Substitutions in a minibinder against Bacillus subtilis YesU

The binder covered a patch of strands and loops on YesU, an uncharacterized Bacillus subtilis protein, where nonpolar side chains lay among exposed backbone groups and charged residues. All structures and effects described here came from computational prediction, and none was measured.

Target sequence: MYKEGACLYRNPLRSKSDVKDWRMEGGGQISFDDHSLHLSHVQDEAHFVFWCPETFPDGIIVTWDFSPIEQPGLCMLFFAAAGIRGEDLFDPSLRKRTGTYPEYHSGDINALHLSYFRRKYAEERAFRTCNLRKSRGFHLAAMGADPLPSPDDADSPYRMKLIKDKGYVHFSINGLPILEWMDDGSTYGPVLTKGKIGFRQMAPMKAVYRDFAVHQAVRR

Starting binder, 68 residues: SLERFLKMTRRAAKKAGVSLSDAQVRYLALKLYKTYGSPPDKNRKLLDNAVYNKVMMFAYQRLGGVLD

Backbone model:
């Protein structure tokens, strides 16, 4: 189906210097232990998005290692994020974002956002899903069964893989397919293409990340 | 194999306390087999969780619930 082509960006997430130019929006807390990025929160309800500063083209494969440490909470990957008129995500003309979710799905940016480890609310704990949404507009594009165990039962790390190529989106965990979608470019507006990638967490969960990479998606 | 997913689906339904007809079990097992195929043994715990959660999602939607 797809294979990794040229490496566009690679970040081992081993030390503070690796993320010195990454942007924290909201109440996230960054620390490093055992050469791995730990994302936590400064206080209760301190939700956040932690952005890679690079702007990526369309046709990419995104990989990262994920280890859930504490629940409840929720994890999300934002991708193809840019201003609704094509502005760079960090353009100062855009409204400042504070980690509050509506700012990302109903504000002045477009983004695809993939949620996993959705354990923040009781209904999410009962029905463990991964959701793919397209914004602006908070459209539910696809849903899959979230296979991740609770932190106490985790055999961490888990290899997360997202493929985004034109309208096609595919997500897998340790090679197990979770969800896929084909954006027709009309039902929920134009296909999103270039933009930034960010890690979101909803407090009070804690998680560990390593080996973030973006490769060109090559269709076989 | 489909037989493996039939067993997994029944086990998941029992664990979840969800009553599934034989037709519902076969329907789910077929969809799961098409989705997951024959993954490596190292992914068995993840696969079991995915199957369990698919059964829970199915049961909730059968009762008129809306997954969100």
């Amino acid at each position: 189906m797809y294979k990794e082509g040229a490496c566009l960006y690679r970040n081992p997430l081993r030390s503070k210097s690796d993320v010195k130019d990454w942007r924290m929006e909201g109440g996230g807390q960054i620390s490093f232990d055992d050469h791995s990025l730990h994302l936590s929160h400064v206080q209760d309800e301190a939700h956040f998005v932690f952005w890679c500063p690079e702007t990526f083209p369309d046709g990419i494969i995104v990989t990262w290692d994920f280890s859930p440490i504490e629940q409840p909470g929720l994890c999300m990957l934002f991708f193809a994020a840019a201003g609704i008129r094509g502005e760079d995500l960090f353009d100062p003309s855009l409204r400042k974002r504070t980690g509050t979710y509506p700012e990302y799905h109903s504000g002045d940016i477009n983004a695809l956002h993939l949620s996993y480890f959705r354990r923040k609310y009781a209904e999410e704990r009962a029905f463990r899903t991964c959701n793919l949404r397209k914004s602006r507009g908070f459209h539910l594009a696809a849903m899959g069964a979230d296979p991740l165990p609770s932190p106490d039962d985790a055999d961490s790390p888990y290899r997360m893989k997202l493929i985004k190529d034109k309208g096609y989106v595919h997500f897998s965990i340790n090679g197990l397919p979770i969800l896929e979608w084909m954006d027709d470019g009309s039902t929920y507006g134009p296909v999103l293409t270039k933009g930034k990638i960010g890690f979101r967490q909803m407090a009070p969960m804690k998680a560990v990340y390593r080996d973030f990479a973006v490769h060109q998606a090559v269709r076989r | 194999s489909l037989e493996r997913f039939l067993k997994m689906t029944r086990r998941a339904a029992k664990k979840a306390g969800v009553s599934l007809s034989d037709a519902q079990v076969r329907y789910l097992a077929l969809k799961l087999y098409k989705t997951y195929g024959s993954p490596p043994d190292k992914n068995r715990k993840l696969l079991d969780n995915a199957v369990y959660n698919k059964v829970m999602m199915f049961a909730y939607q059968r009762l008129g619930g809306v997954l969100d």

The binder's third helix ran from target Asp155, past Pro147 and Ala145, to Phe127. Its second helix reached target Leu176 and Pro177, and its tail met target Asn131 and Arg133. Each design was built on the reference, the best binder so far, and its substitutions were carried forward only if it became the new reference.

Design 1 combined Lys45Tyr and Tyr60Ile in the third helix. Lys45 had made a salt bridge with target Asp155 and a hydrogen bond to the Asp153 backbone, while Tyr60 had rested on target Phe127. If these went ahead, the reference was predicted to remain by far the better binder. No reliable bound arrangement emerged. Losing the charge pair, the aromatic contact or both may have been responsible.

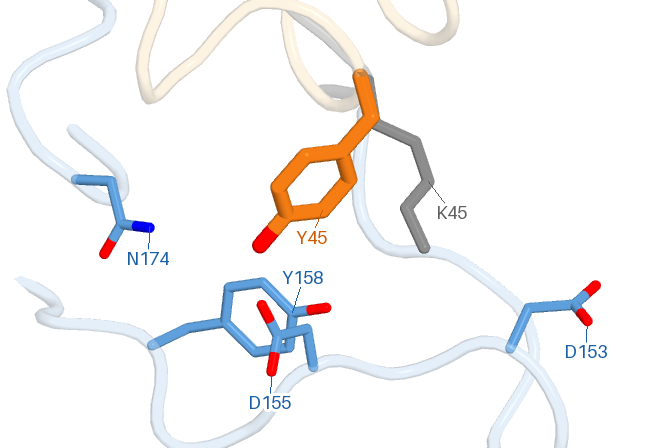
Lys45Tyr, with the old side chain gray, the new one orange, and target Asp153, Asp155, Tyr158 and Asn174 blue. Dashes in these pictures mark polar contacts in a single prediction; only those that persist from model to model count as bonds in the text.

Design 2 carried Asn43Thr, Leu46Asn and Leu67Ile. Asn43 had bonded to the target's Asn174 backbone, Leu46 had sat against target Pro147, Tyr158 and Asn174, and Leu67 against target Phe127 and Met143. The takeaway was that predicted binding deteriorated sharply. The binder could not be placed with confidence. A polar amide in the largely nonpolar site of Leu46 was one plausible cause.

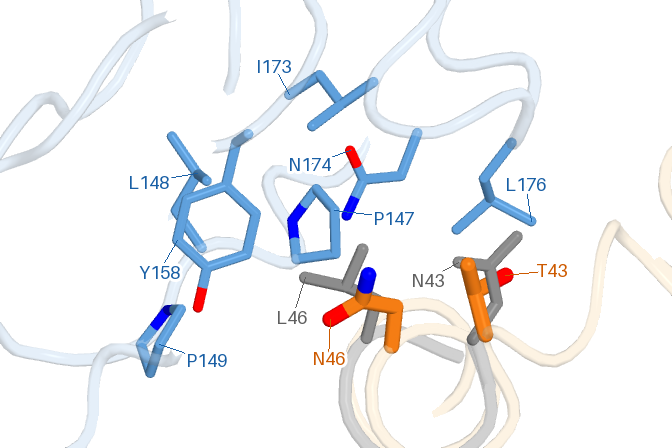
Leu46Asn and Asn43Thr near target Pro147, Tyr158 and Asn174.

Design 3 made Arg4Glu in the first helix, at a position without lasting target contact. With it, the binder was expected to grip about the same. Glu4 also stayed off the target, which probably explained why the charge reversal was tolerated.

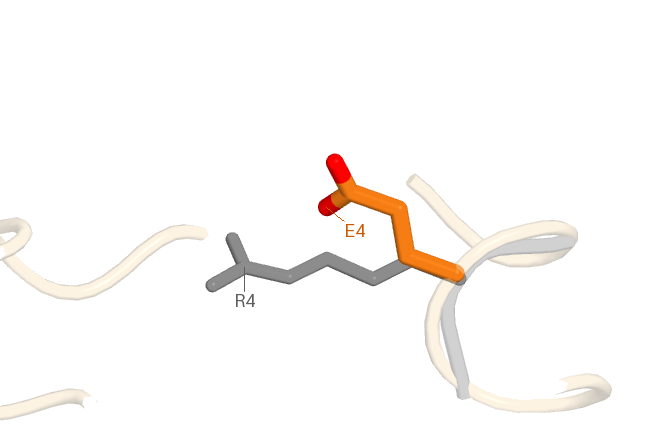
Arg4Glu, with no target residue close enough to draw.

Design 4 joined Arg11Lys, Lys42Pro and Lys54Leu. Of the old residues, only Lys54 in the third helix had steadily touched the target, at Ala145. If adopted, these were predicted to leave the reference far ahead. Leu54 only grazed Ala145, and the tail lost contacts with target Met143 and Asn131, although new ones formed at Leu176 and Pro177. No single substitution could be blamed.

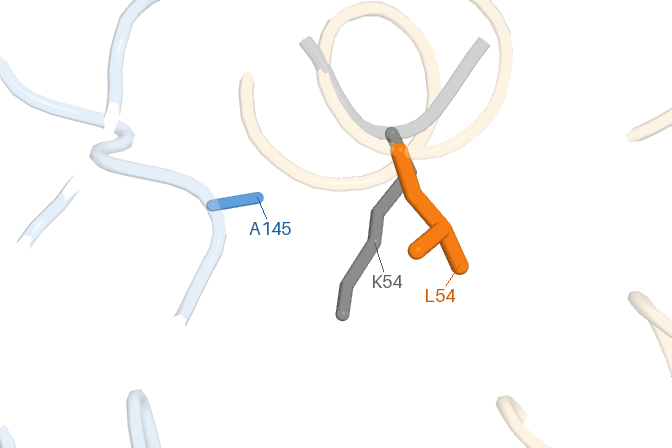
Lys54Leu beside target Ala145.

Design 5 paired Asn43Asp, in the loop before the third helix, with Tyr60His. The old residues had met the target's Asn174 backbone and Phe127, respectively. The upshot was a large improvement in predicted binding, and this became the reference. Asp43 hydrogen-bonded to Asn174 and packed against it, while His60 kept the Phe127 contact. Binder Leu46 also reached target Leu148 and Ile173, though the tail gave up some contacts. The loop may have seated better, but the two substitutions shared the credit.

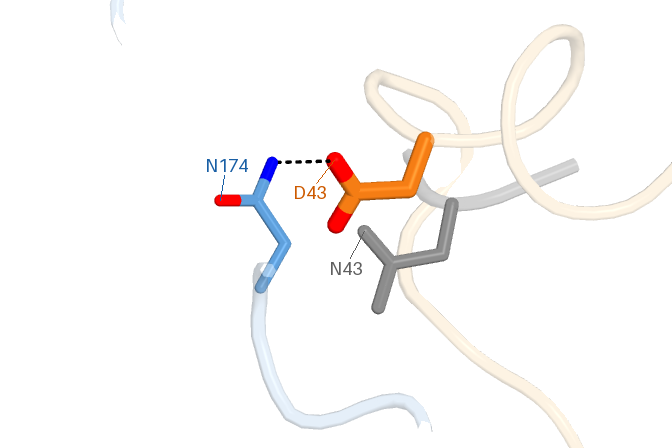
Asn43Asp beside target Asn174.

Design 6 introduced Tyr36Phe and Asp68Phe. Tyr36 had lain on target Leu176 and Pro177, and the terminal Asp68 had bonded to target Asn131 and formed a salt bridge with Arg133. With both, the modelled grip was about the same. Phe36 kept its packing. Phe68 leaned on target Arg118, Glu123 and Glu124, with backbone bonds to Arg118 and Asn131, perhaps offsetting the lost salt bridge.

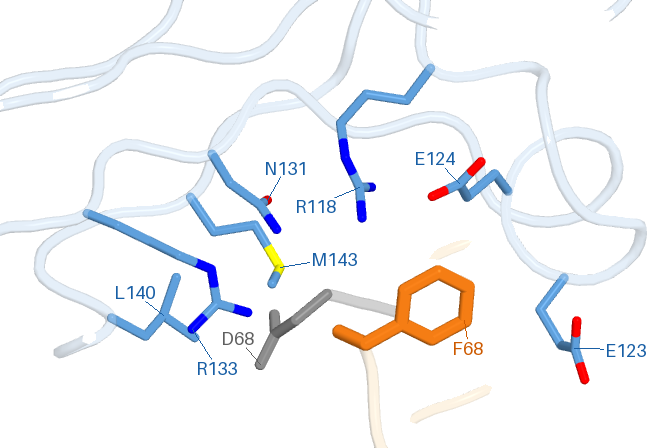
Asp68Phe among target Arg118, Glu123, Glu124, Asn131 and Arg133.

Design 7 made Asp68Asn alone, removing the side-chain charge that had paired with target Arg133. If this went ahead, the reference was predicted to be outperformed, so the design replaced it. Asn68 bonded through its backbone to target Arg118 and Asn131, and binder Leu67 regained target Met143. A small neutral side chain may have let the tail settle in a way worth more than the salt bridge.

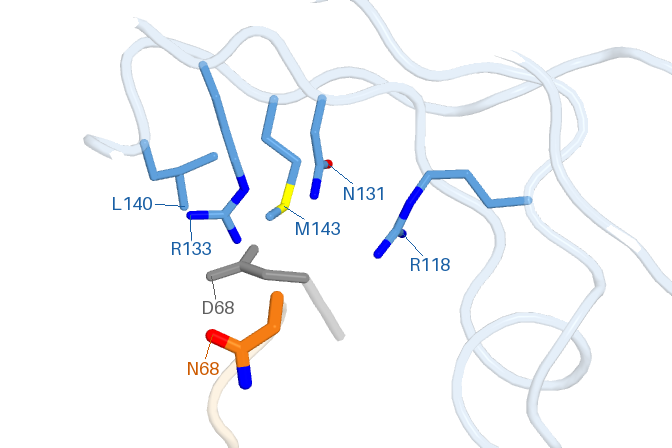
Asp68Asn near target Arg118, Asn131, Arg133 and Met143.

Design 8 combined Leu30Glu, Lys42Pro and Ala50Ile. Leu30 had made no lasting contact, Lys42 had brushed target Asn174, and Ala50 had just reached target Ala145, Pro147 and Leu176. In sum, predicted binding held steady. Ile50 packed against Pro147 and Leu176, and Pro42 against Leu176. Binder Asp43 and Leu46 each lost some packing, which may have cancelled the gain.

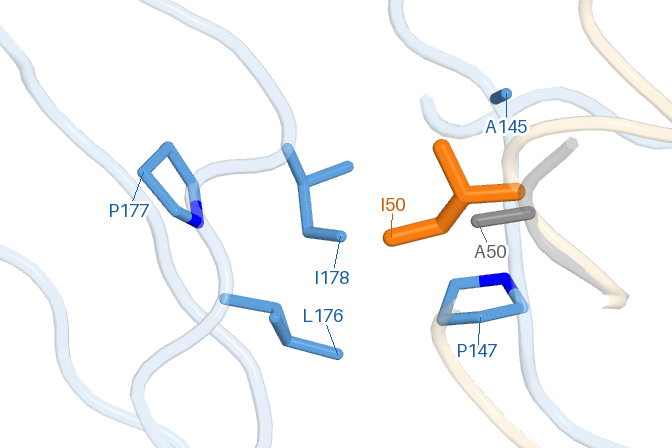
Ala50Ile facing target Ala145, Pro147 and Leu176.

Design 9 carried His60Lys and Asn68Asp. His60 had covered target Phe127, and the Asn68 backbone had bonded to target Arg118 and Asn131. With these, the binder was predicted to grip slightly worse. Lys60 still lay on Phe127, but Asp68 had no stable contact, consistent with the earlier preference for asparagine there.

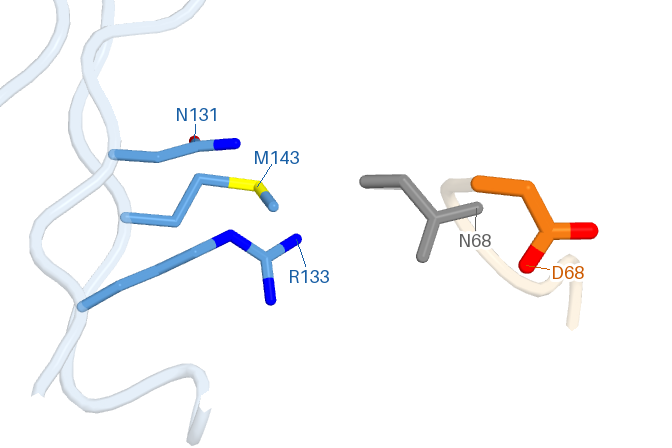
Asn68Asp near target Asn131, Arg133 and Met143.

Design 10 paired Asp43Asn with Asn68Phe, replacing the residues that had held target Asn174 and target Arg118 and Asn131, respectively. If both were made, the reference was expected to stay the better binder. Asn43 returned to the Asn174 backbone, and binder Lys45 lost its bond to target Asp153. Phe68 kept the backbone bonds and touched target Glu123. This hinted that Asp43 mattered, without isolating it.

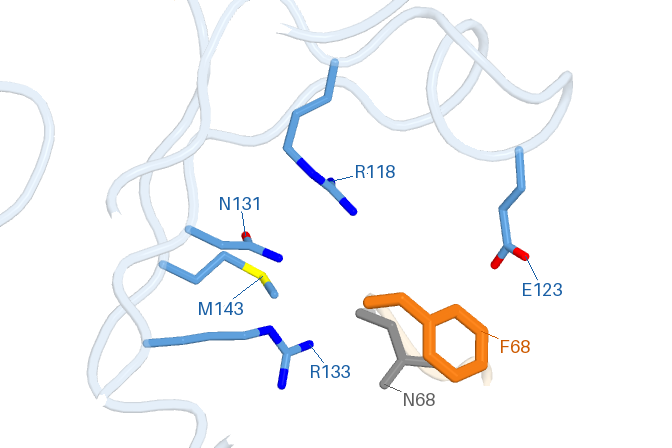
Asn68Phe near target Arg118, Glu123 and Asn131.

Design 11 made Asp43Gln, Met57Asn and Asn68Leu. Besides the same loop and tail positions, it altered a methionine that had spread across target Thr129, Met143, Gly144 and Ala145. The takeaway was a steep fall in predicted binding. Gln43 and Asn57 bonded to the target backbone at Asn174 and Arg128, respectively, while Leu68 kept the tail's backbone bonds and touched target Tyr121 and Glu124. A short polar side chain probably could not replace the methionine's broad packing, though the other substitutions may have contributed.

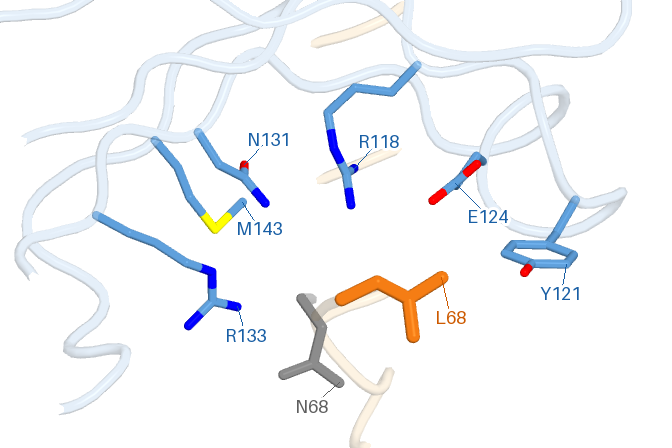
Asn68Leu among target Arg118, Tyr121, Glu124, Asn131 and Arg133.

Design 12 took Lys42Pro and Ala50Ile on their own, at positions that had only skimmed the target. With this pair, the computed grip was about the same. Ile50 again met target Pro147 and Leu176, while Pro42 scarcely reached Leu176. As in design 8, packing gained here seemed to be traded for packing lost at binder Asp43 and Leu46.

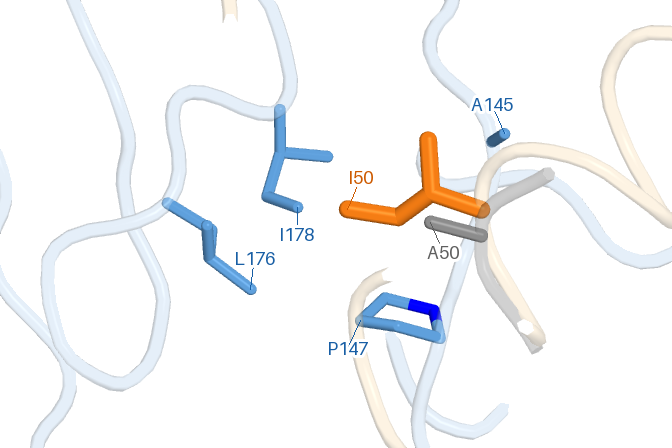
Ala50Ile near target Ala145, Pro147, Leu176 and Ile178.

Design 13 joined Thr35Ile and Asn53Glu. Thr35 had grazed target Pro177, and Asn53 had leaned on target Arg128 and bonded to the Asp146 backbone. If these went ahead, the reference was predicted to be matched. Ile35 packed against Pro177. Glu53 touched target Arg128 and Ala145 and bonded to the Arg128 backbone, but binder Asn68 lost its backbone bonds, so gains and losses may have balanced.

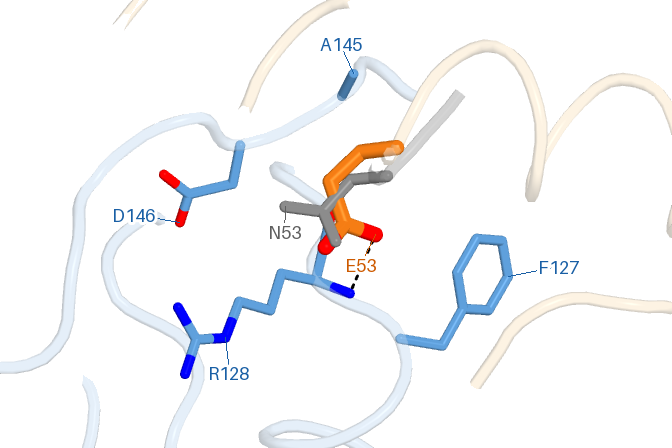
Asn53Glu beside target Phe127, Arg128, Ala145 and Asp146.

Design 14 combined Lys34Ala and Thr35Val in the second helix with Ala50Ile. Lys34 had lacked a steady partner, and the other two had touched the target only lightly. The result was that expected binding held steady. Val35 met target Pro177, and Ile50 met target Pro147 and Leu176. Extra nonpolar contact from these positions again appeared insufficient.

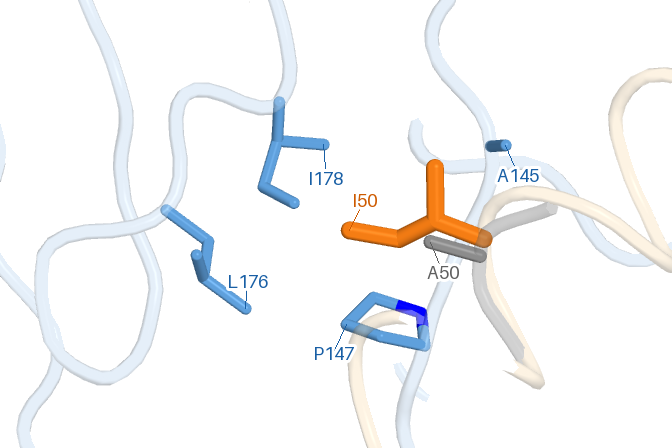
Ala50Ile with target Pro147, Leu176 and Ile178.

Design 15 carried Arg4Lys, Ser38Asp and Lys54His. Only Lys54 had kept a regular contact, with target Ala145. With these three, the binder was modelled to grip slightly worse. His54 stayed on Ala145, and binder Asp43 lost its packing on target Asn174, but other contacts formed. The contacts did not clearly explain the small decline.

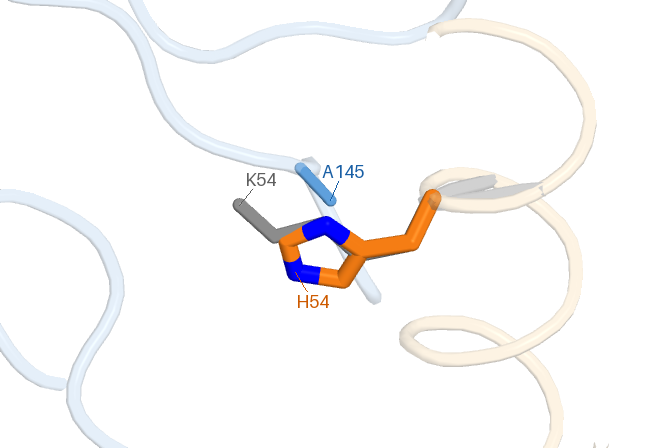
Lys54His beside target Ala145.

Design 16 paired Tyr36Phe with His60Tyr. Tyr36 had rested on target Leu176 and Pro177, and His60 on target Phe127. If adopted, these were predicted to leave the reference the better binder. Both new rings kept those partners, although binder Asp43 and Leu46 lost some packing. Since design 6 had tolerated Phe36, the return to Tyr60 was the likelier cause, though an unproven one.

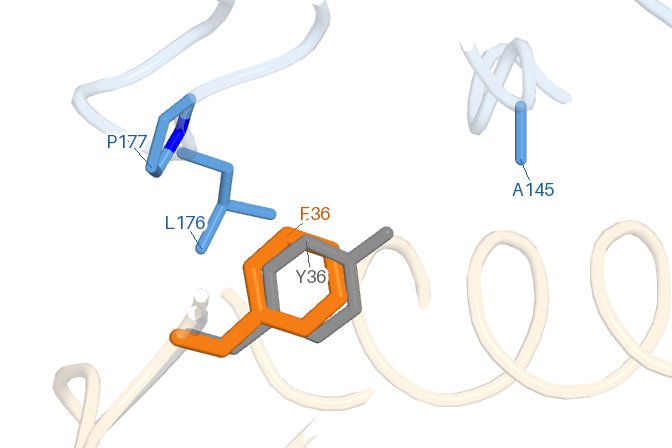
Tyr36Phe near target Ala145, Leu176 and Pro177.

Design 17 made Pro39Ile together with Lys42Pro and Ala50Ile. Pro39, in the loop after the second helix, had only brushed target Leu176, and the other two had made similarly faint contact. With all three, the binder was predicted to grip better, and it became the reference. Ile39 covered target Leu176 and Pro177, Pro42 grazed Leu176, and Ile50 reached target Ile178 as well as Pro147 and Leu176. Design 12 differed only in lacking Pro39Ile, so that substitution accounted for the gain in this background, probably by extending the nonpolar cluster around Leu176.

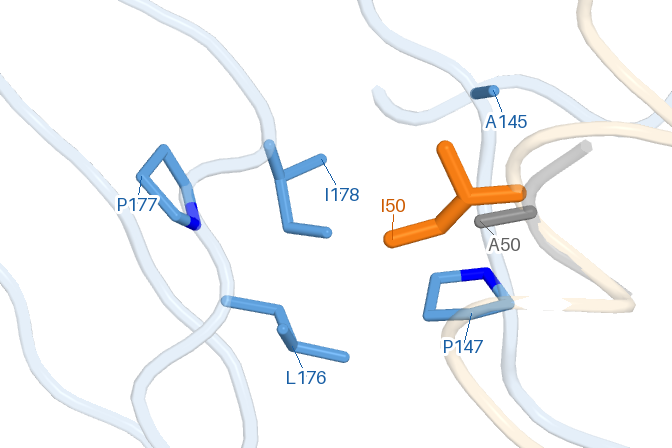
Ala50Ile facing target Pro147, Leu176, Pro177 and Ile178.

Design 18 placed Leu46Glu, Asn53Trp and Lys54Thr in the third helix. Leu46 had touched target Pro147, Tyr158 and Asn174, Asn53 had met target Arg128 and Asp146, and Lys54 had lain on target Ala145. The upshot was that predicted binding deteriorated greatly. No dependable complex was obtained. A charge in the leucine's site or a bulky ring near the target backbone could have disrupted the fit.

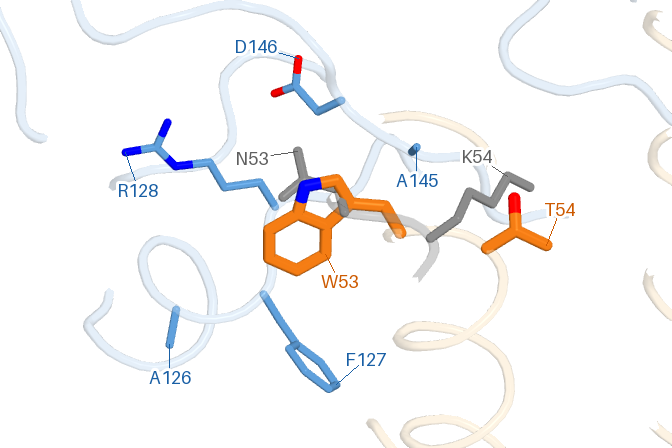
Asn53Trp and Lys54Thr near target Phe127, Arg128, Ala145 and Asp146.

Design 17 was the best overall, with a confidently modelled interface and far better predicted binding than the start. It carried Pro39Ile, Lys42Pro, Asn43Asp, Ala50Ile, Tyr60His and Asp68Asn.

Its sequence: SLERFLKMTRRAAKKAGVSLSDAQVRYLALKLYKTYGSIPDPDRKLLDNIVYNKVMMFAHQRLGGVLN

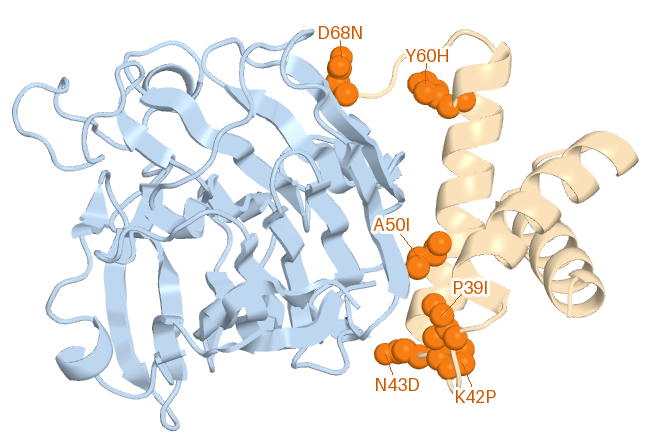
The whole final complex, with the target pale blue, the binder pale orange and side chains that differ from the start as orange spheres.

The predictions favored a binder whose third helix laid Leu46 against target Pro147 and Tyr158, Met57 across target Met143 to Ala145, and Met56 and His60 on target Phe127. Along that helix, Asn49 and Asn53 bonded to the target backbone, and Lys45 paired with target Asp155. Around target Leu176 and Pro177, they favored an aromatic ring at binder position 36 and nonpolar Ile39, accompanied by Pro42 and Ile50. They also favored binder Asp43 at target Asn174, in combination with His60, and a small neutral Asn68 whose backbone met target Arg118 and Asn131.

The predictions disfavored designs that put polar residues at binder positions 46 or 57, or replaced Lys45 or Lys54, although each such change came with others. Added contacts alone often brought no predicted gain, as with nonpolar residues at binder position 35, or Ile50 without Ile39.